Shaping a minibinder against archaemetzincin

An asparagine sits in a loop of archaemetzincin, a metalloprotease from Nitrososphaerota, offering hydrogen bonds from both its side chain and its backbone. The starting design, a helical minibinder of 94 residues, lay across it. All structures and outcomes here were computed, and no affinity was measured.

Target: MELLVISEVHDAELLDRVAEVISEIFGIKVRYSFVDTVVESVDYDISRGQYDAARVVERVRRGFVVKDLVLLVTDKDLYVDGLNFVFGYAPYPVGIISTHRLNPGFYGQPFDPSVFLKRVLTEAVHEVGHLVGLKHCRNPSCVMYFSNSILDTDRKGIYPCGRCVSMAREGVRRLSSSCL

Starting binder: QTAKEVFAEYEDKIETNPPAVLDYLQNLAGRRVRARKLLEEGDIDAINAEFVDDMSEEEYEEEREAFLDFARKALKKLKGEDSELLKELIAQGQ

Backbone model:
């Protein structure tokens, strides 16, 4: 069982690190490809200035071949119904993350490559955790803690707690067995 | 770690990163609305895993009180459009 990362953000150094960290944490093979477009104009809500993450994920899921997990990457701002925004959304087997609000510039701060990278890794690991069957964790230092804003993201860091690591590896084993 | 303790840790961010504080308060308020909608529609399992914490009624009320206290602190320090948003969030949370 593998993870396919499909990105409209054309940053190979970023995706190399995302692939490396996800592979280390979950023990799965990670590959990535660049595409021109992940989110489309039909997904856009003009009153919010944001893209509907559920529509994007559902569209890709309909075209998805069972066996692989998919993580979509966009730099456009995302929402799901009922929330002001989301950093990502990951209903098995397809998830999405947005770098839009992970960029220090969104908060009026100077760009910092190491902060940006850590934030992207945090969010990518979080959503892959959902794809392998994890729920949110109440430990605010665990990557599976629900982030209400970038403050929680920066505080929790990129790593699952011991309990969540164990559950993630079990989730990967279950999914790999189903594919065989 | 309680909601009150988390908010206390973020108090200095009201001035140093107002957009992040506003995002925090807006999304926390929105999670309650989303949880209620999903409960009414009966699609609990898929969405509970993504956006809704499993909280007791006491934990939910404690979080609400901590939210209002923190939002009122932010209201004292922020101005203009940000303060109008905070007034709306406080009214919704009461």

That asparagine was the target's Asn148, facing the binder's second helix. Each step mutated the binder's running best, initially the starting design, and only improvements were carried forward.

The first step combined Asn27 to Tyr, Arg31 to Trp and Met55 to Gln, which greatly loosened predicted binding. No reliable complex emerged. Asn27 had hydrogen bonded to the backbone of target Asn84, Phe85 and Asn148, while Arg31 lay against target Leu83 and Phe146. Two large rings may not have fitted there. Met55 had only grazed the target.

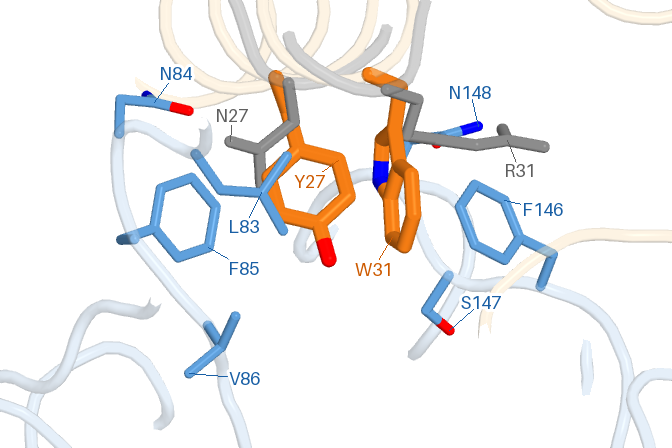
Asn27 to Tyr and Arg31 to Trp near target Asn84, Phe85, Phe146 and Asn148, with old side chains gray, new ones orange and target residues blue. Only one of the repeated predictions is pictured each time, with dashes for its possible hydrogen bonds; the description keeps to bonds found in a majority of the models.

With Asn17 to Pro, Ala20 to Glu and Arg31 to Gln, the modelled interaction suffered badly, leaving the binder's placement uncertain. Asn17 and Ala20 had rested on target Tyr107, with Ala20 also against Leu151. A long, charged glutamate probably suited that greasy spot poorly.

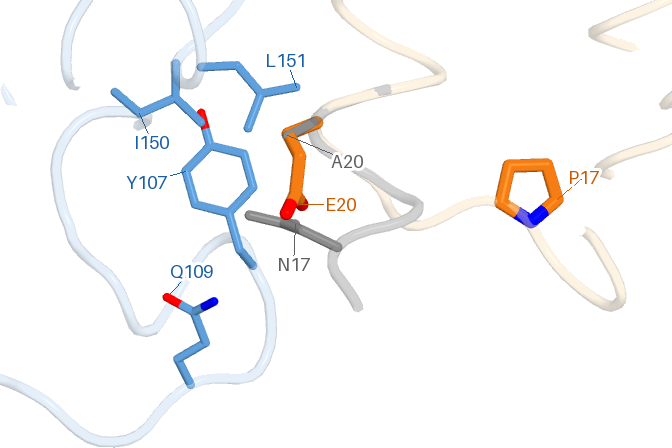
Ala20 to Glu and Asn17 to Pro beside target Tyr107 and Leu151.

Carrying Asn17 to Asp and Glu62 to Asp, the binder was expected to bind much worse, and it had no dependable pose. Glu62 had made no lasting contact, so suspicion fell on the new charge at position 17, beside the ring of target Tyr107.

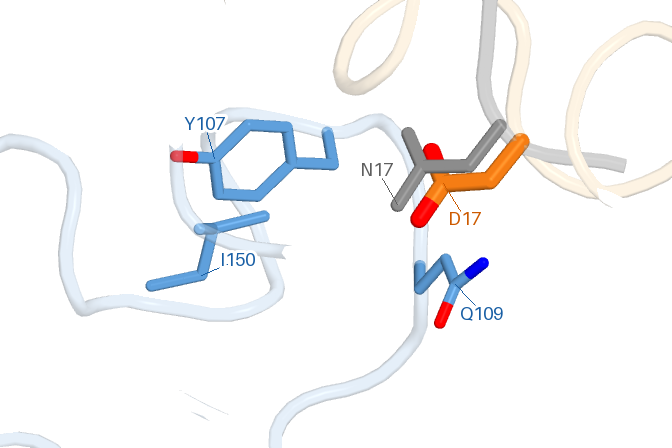
Asn17 to Asp near target Tyr107, Gln109 and Ile150.

Introducing Ala20 to Pro, Arg31 to Asn and Glu50 to Asp sharply weakened predicted binding. The complex could not be modelled with confidence. Ala20 and Glu50 had made backbone hydrogen bonds to target Ser149 and His136, respectively. Proline lacks an amide hydrogen and may have disturbed the first, while asparagine had less reach than Arg31.

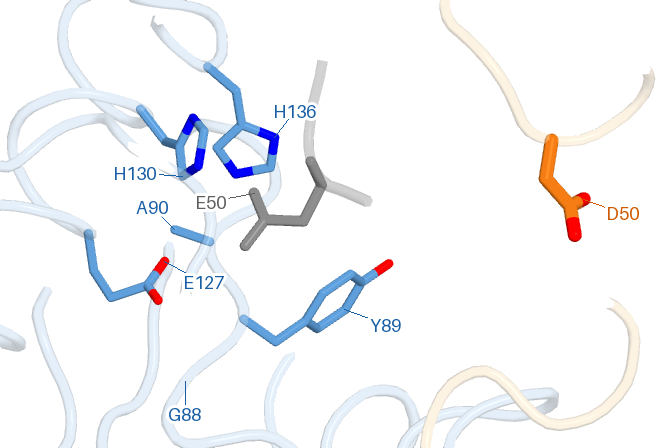
Glu50 to Asp, overlaid on the earlier pose, near target Glu127, His130 and His136.

Under Thr16 to Val, Pro19 to Gly and Phe51 to Lys, the computed interaction deteriorated severely, with no trustworthy pose. Thr16 had scarcely met the target, but Pro19 had leaned on its Tyr107, and Phe51 on its Val80, Leu83, Tyr89 and Phe146. Glycine and lysine were probably poor substitutes on those hydrophobic surfaces.

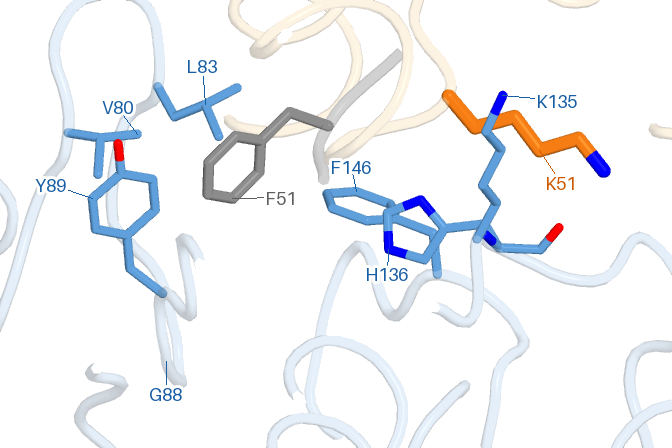
Phe51 to Lys, overlaid on the earlier pose, among target Val80, Leu83, Tyr89 and Phe146.

Next came Gln26 to Gly and Arg31 to Lys, and predicted binding was far worse. Lysine kept the arginine's contacts, but glycine gave up the hydrogen bond and most of the packing against target Asn84. That loss, or glycine's tendency to destabilize helices, could have been responsible. Binder Tyr10 also traded some contacts for others.

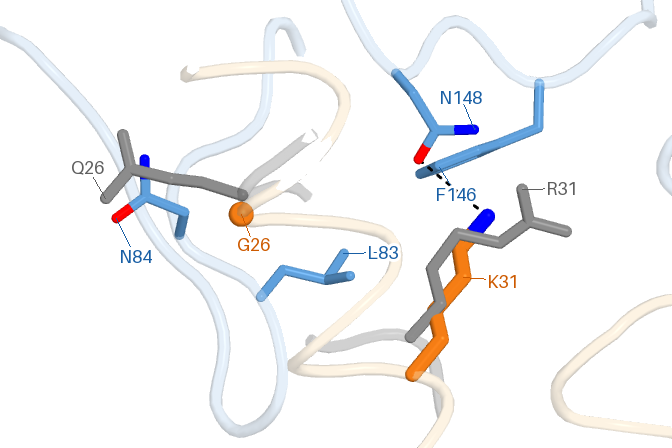
Arg31 to Lys and Gln26 to Gly beside target Leu83, Asn84, Phe146 and Asn148.

Built into the running best, Ala20 to Gln, Asp23 to Glu and Arg34 to His loosened modelled binding drastically. No convincing pose remained. Asp23 had formed a salt bridge with target Arg101, and Arg34 had reached the backbone of target Asp81. Changing their lengths may have spoiled both pairings, and glutamine may have crowded position 20.

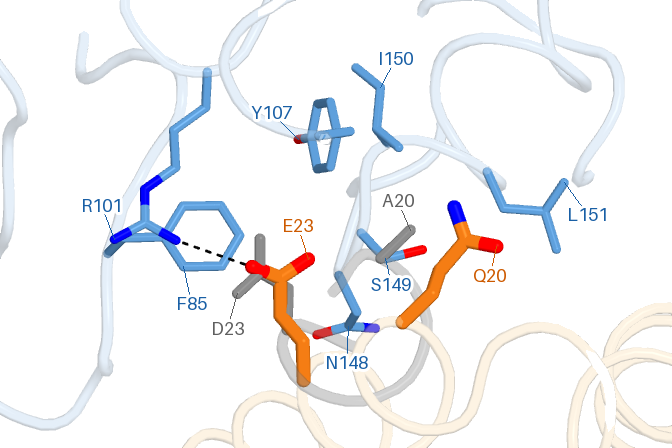
Asp23 to Glu and Ala20 to Gln near target Phe85, Arg101, Tyr107 and Leu151.

With Tyr24 to Phe and Leu38 to Ala, the predicted interaction suffered. Tyr24 had touched target Asn148, Ser149 and Asp152, whereas phenylalanine kept only Asn148, and binder Tyr10 shifted toward Ser149. Position 38 had no steady target contact, though losing leucine might have weakened the binder's own fold.

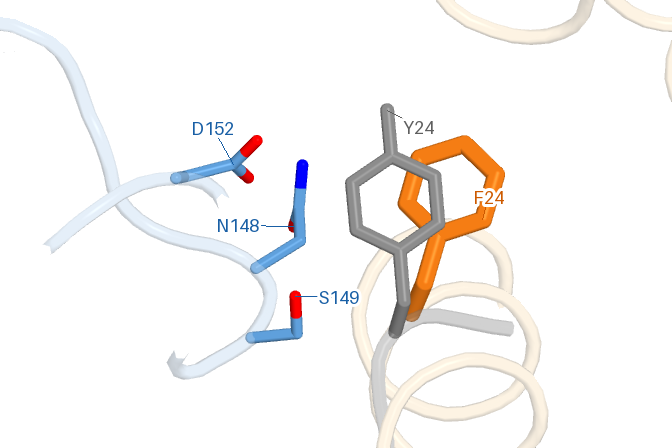
Tyr24 to Phe beside target Asn148, Ser149 and Asp152.

Given Tyr10 to Arg and Glu50 to Lys, the binder was expected to bind much worse. Tyr10 had packed against target Leu151, Asp152 and Arg155. Arginine gained a salt bridge to Asp152 but brought positive charge close to Arg155, plausibly a poor trade. Lys50 lost the backbone bond to target His136. The starting design was still the running best.

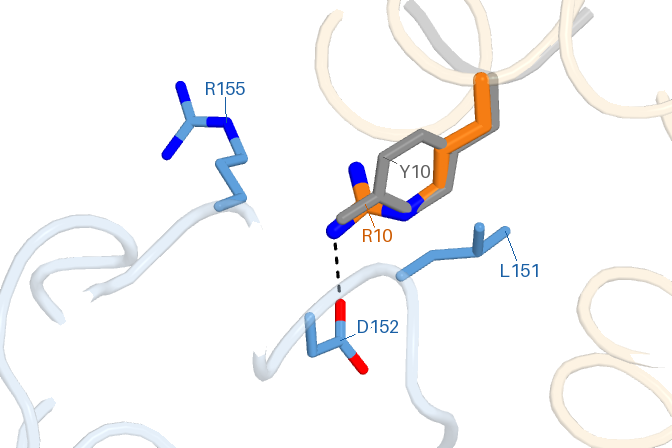
Tyr10 to Arg against target Leu151, Asp152 and Arg155.

Together, Gln26 to Arg, Gly30 to Ser, Arg32 to Leu and Glu62 to Asp tightened predicted binding and became the running best. Arg26 kept the glutamine's hold on target Asn84, Ser30 only brushed target Gly82 and Leu83, and the other two had no steady contact. Some contacts elsewhere even vanished, so the interface did not explain the gain. Replacing a helical glycine may have steadied the binder.

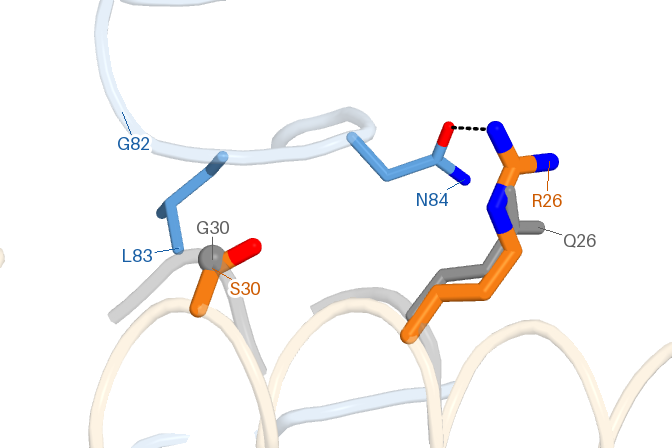
Gln26 to Arg and Gly30 to Ser beside target Gly82, Leu83 and Asn84.

With Tyr10 to Trp, Asn17 to Lys, Glu50 to Lys and Phe51 to Leu, the modelled interaction worsened greatly, and no reliable pose was found. Tryptophan removed the hydroxyl suited to bonding with target Asp152, and leucine offered less surface to target Val80 and Leu83. Both lysines also replaced contacting residues, so blame could not be assigned.

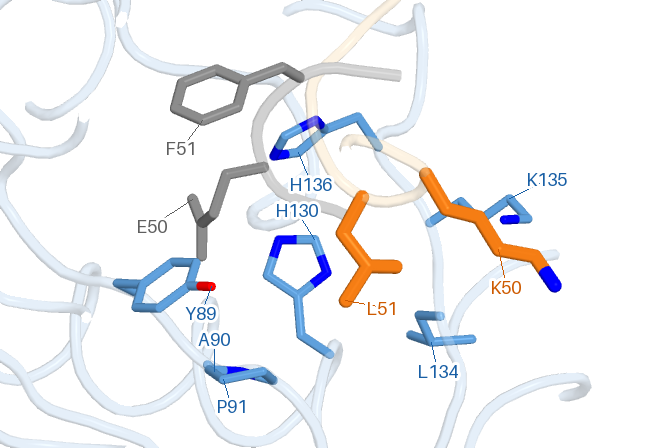
Phe51 to Leu and Glu50 to Lys, overlaid on the earlier pose, near target Tyr89, Ala90 and His136.

Bearing Lys13 to Phe, Pro19 to Val and Tyr24 to Phe, the binder was predicted to bind better and became the running best. Pro19 by then only skimmed target Tyr107, whereas valine packed against both Phe106 and Tyr107. Phe13 presented a ring to target Leu151, where lysine had been. Better hydrophobic coverage was a likely reason. Phe24, touching target Asn148 and Asp152, had also appeared in a losing variant, so its own contribution stayed unclear.

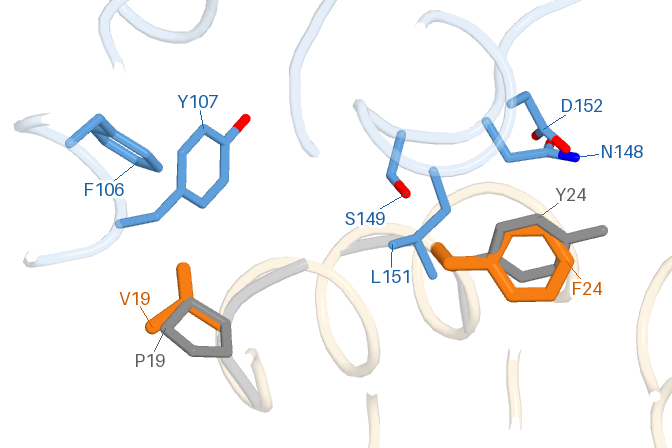
Tyr24 to Phe and Pro19 to Val near target Phe106, Tyr107, Asn148 and Asp152.

Adding Val6 to Glu, Ala20 to Trp, Asp23 to Asn and Ser30 to Trp greatly loosened computed binding, and the pose became unreliable. Val6 had packed against target Pro140 and Arg155. Asparagine removed the charge that paired with target Arg101, and the tryptophans put bulk where small residues had sufficed. Any of these could have hurt.

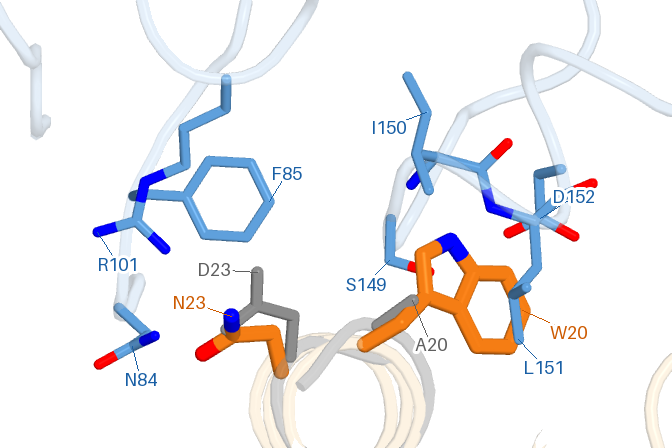
Asp23 to Asn and Ala20 to Trp, overlaid on the earlier pose, near target Phe85, Arg101 and Leu151.

With Met55 to Phe and Glu59 to Asp, the predicted interaction benefited, giving a new running best. Asp59 kept the salt bridge to target Arg138, which Phe55, like methionine, hardly touched. Binder Val52 gained packing against target His136 and Arg138, while binder Phe51 left target Val80 and Leu83. The gain may have come from this loop resettling.

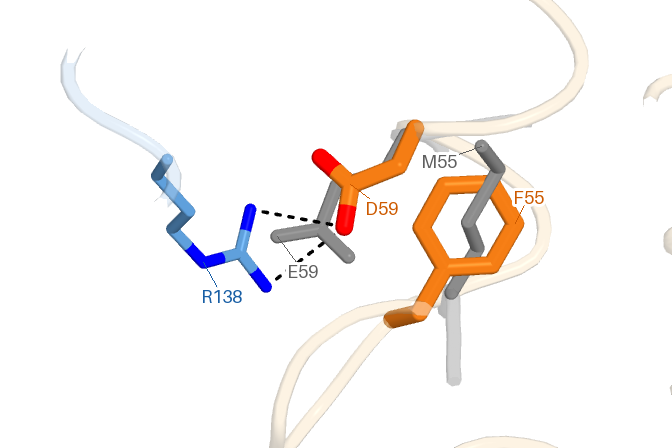
Glu59 to Asp and Met55 to Phe beside target Arg138.

After Arg31 to Leu and Glu50 to His, the binder was expected to bind far worse. Leucine still lay against target Leu83 and Phe146, and position 50 stayed marginal. However, binder Leu28 lost its packing and backbone bond with target Asn148, suggesting that the second helix sat less snugly.

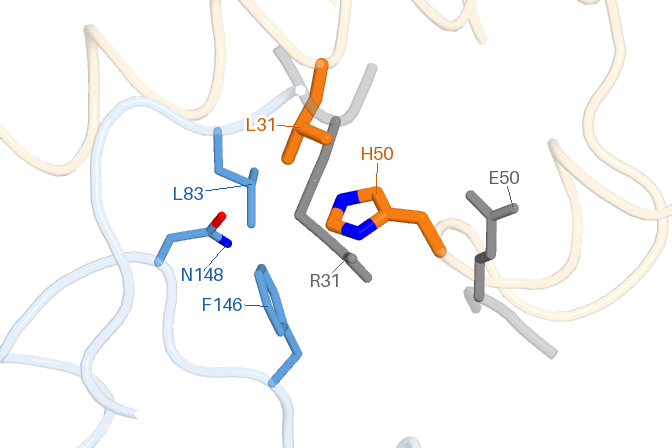
Arg31 to Leu and Glu50 to His near target Leu83, Phe146 and Asn148.

Placed in the running best, Gln1 to Glu and Glu9 to Tyr sharply weakened predicted binding. The salt bridge to target Arg155 passed from position 9 to position 1, and Tyr9 packed against target Leu151 and Arg155. Binder Val6 and Tyr10 both lost their packing on Arg155, however, which may have outweighed the new contacts.

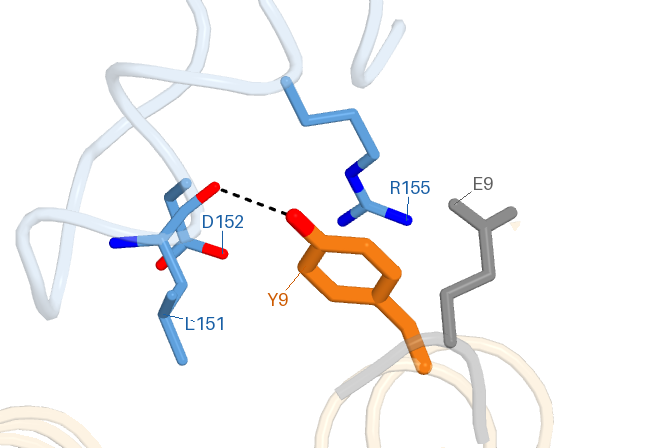
Glu9 to Tyr beside target Leu151, Asp152 and Arg155.

The overall best was the design from step 14, which kept the mutations of steps 10 and 12. It had a confidently modelled interface and was predicted to bind far better than the start.

Final binder: QTAKEVFAEYEDFIETNPVAVLDFLRNLASRLVRARKLLEEGDIDAINAEFVDDFSEEDYEDEREAFLDFARKALKKLKGEDSELLKELIAQGQ

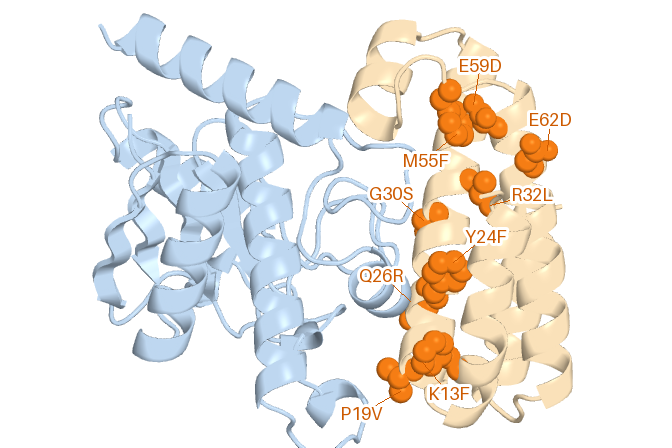
The final complex, with the target pale blue, the binder pale orange and side chains that differ from the start as orange spheres.

Since mutations always came in groups, the lessons for single positions are inferences. The predictions favor a helix seated along the target's Asn84, Phe85 and Asn148, with binder Asn27 bonding to their backbones, Leu28 against Asn148, and long polar side chains at positions 26 and 31. They favor hydrophobic residues at binder positions 13 and 19 to cover target Leu151, Phe106 and Tyr107, with a small alanine at 20 and a neutral asparagine at 17. Binder Val6 and Tyr10 suit the surface around target Arg155, and acidic residues at 9, 23 and 59 pair with target Arg155, Arg101 and Arg138.

The predictions argue against bulk or proline at binder position 20, charge at 17, glycine at 19 or 26, and positive charge at 10. Every variant that replaced binder Arg31 or Glu50 also fared far worse, so both are best left in place.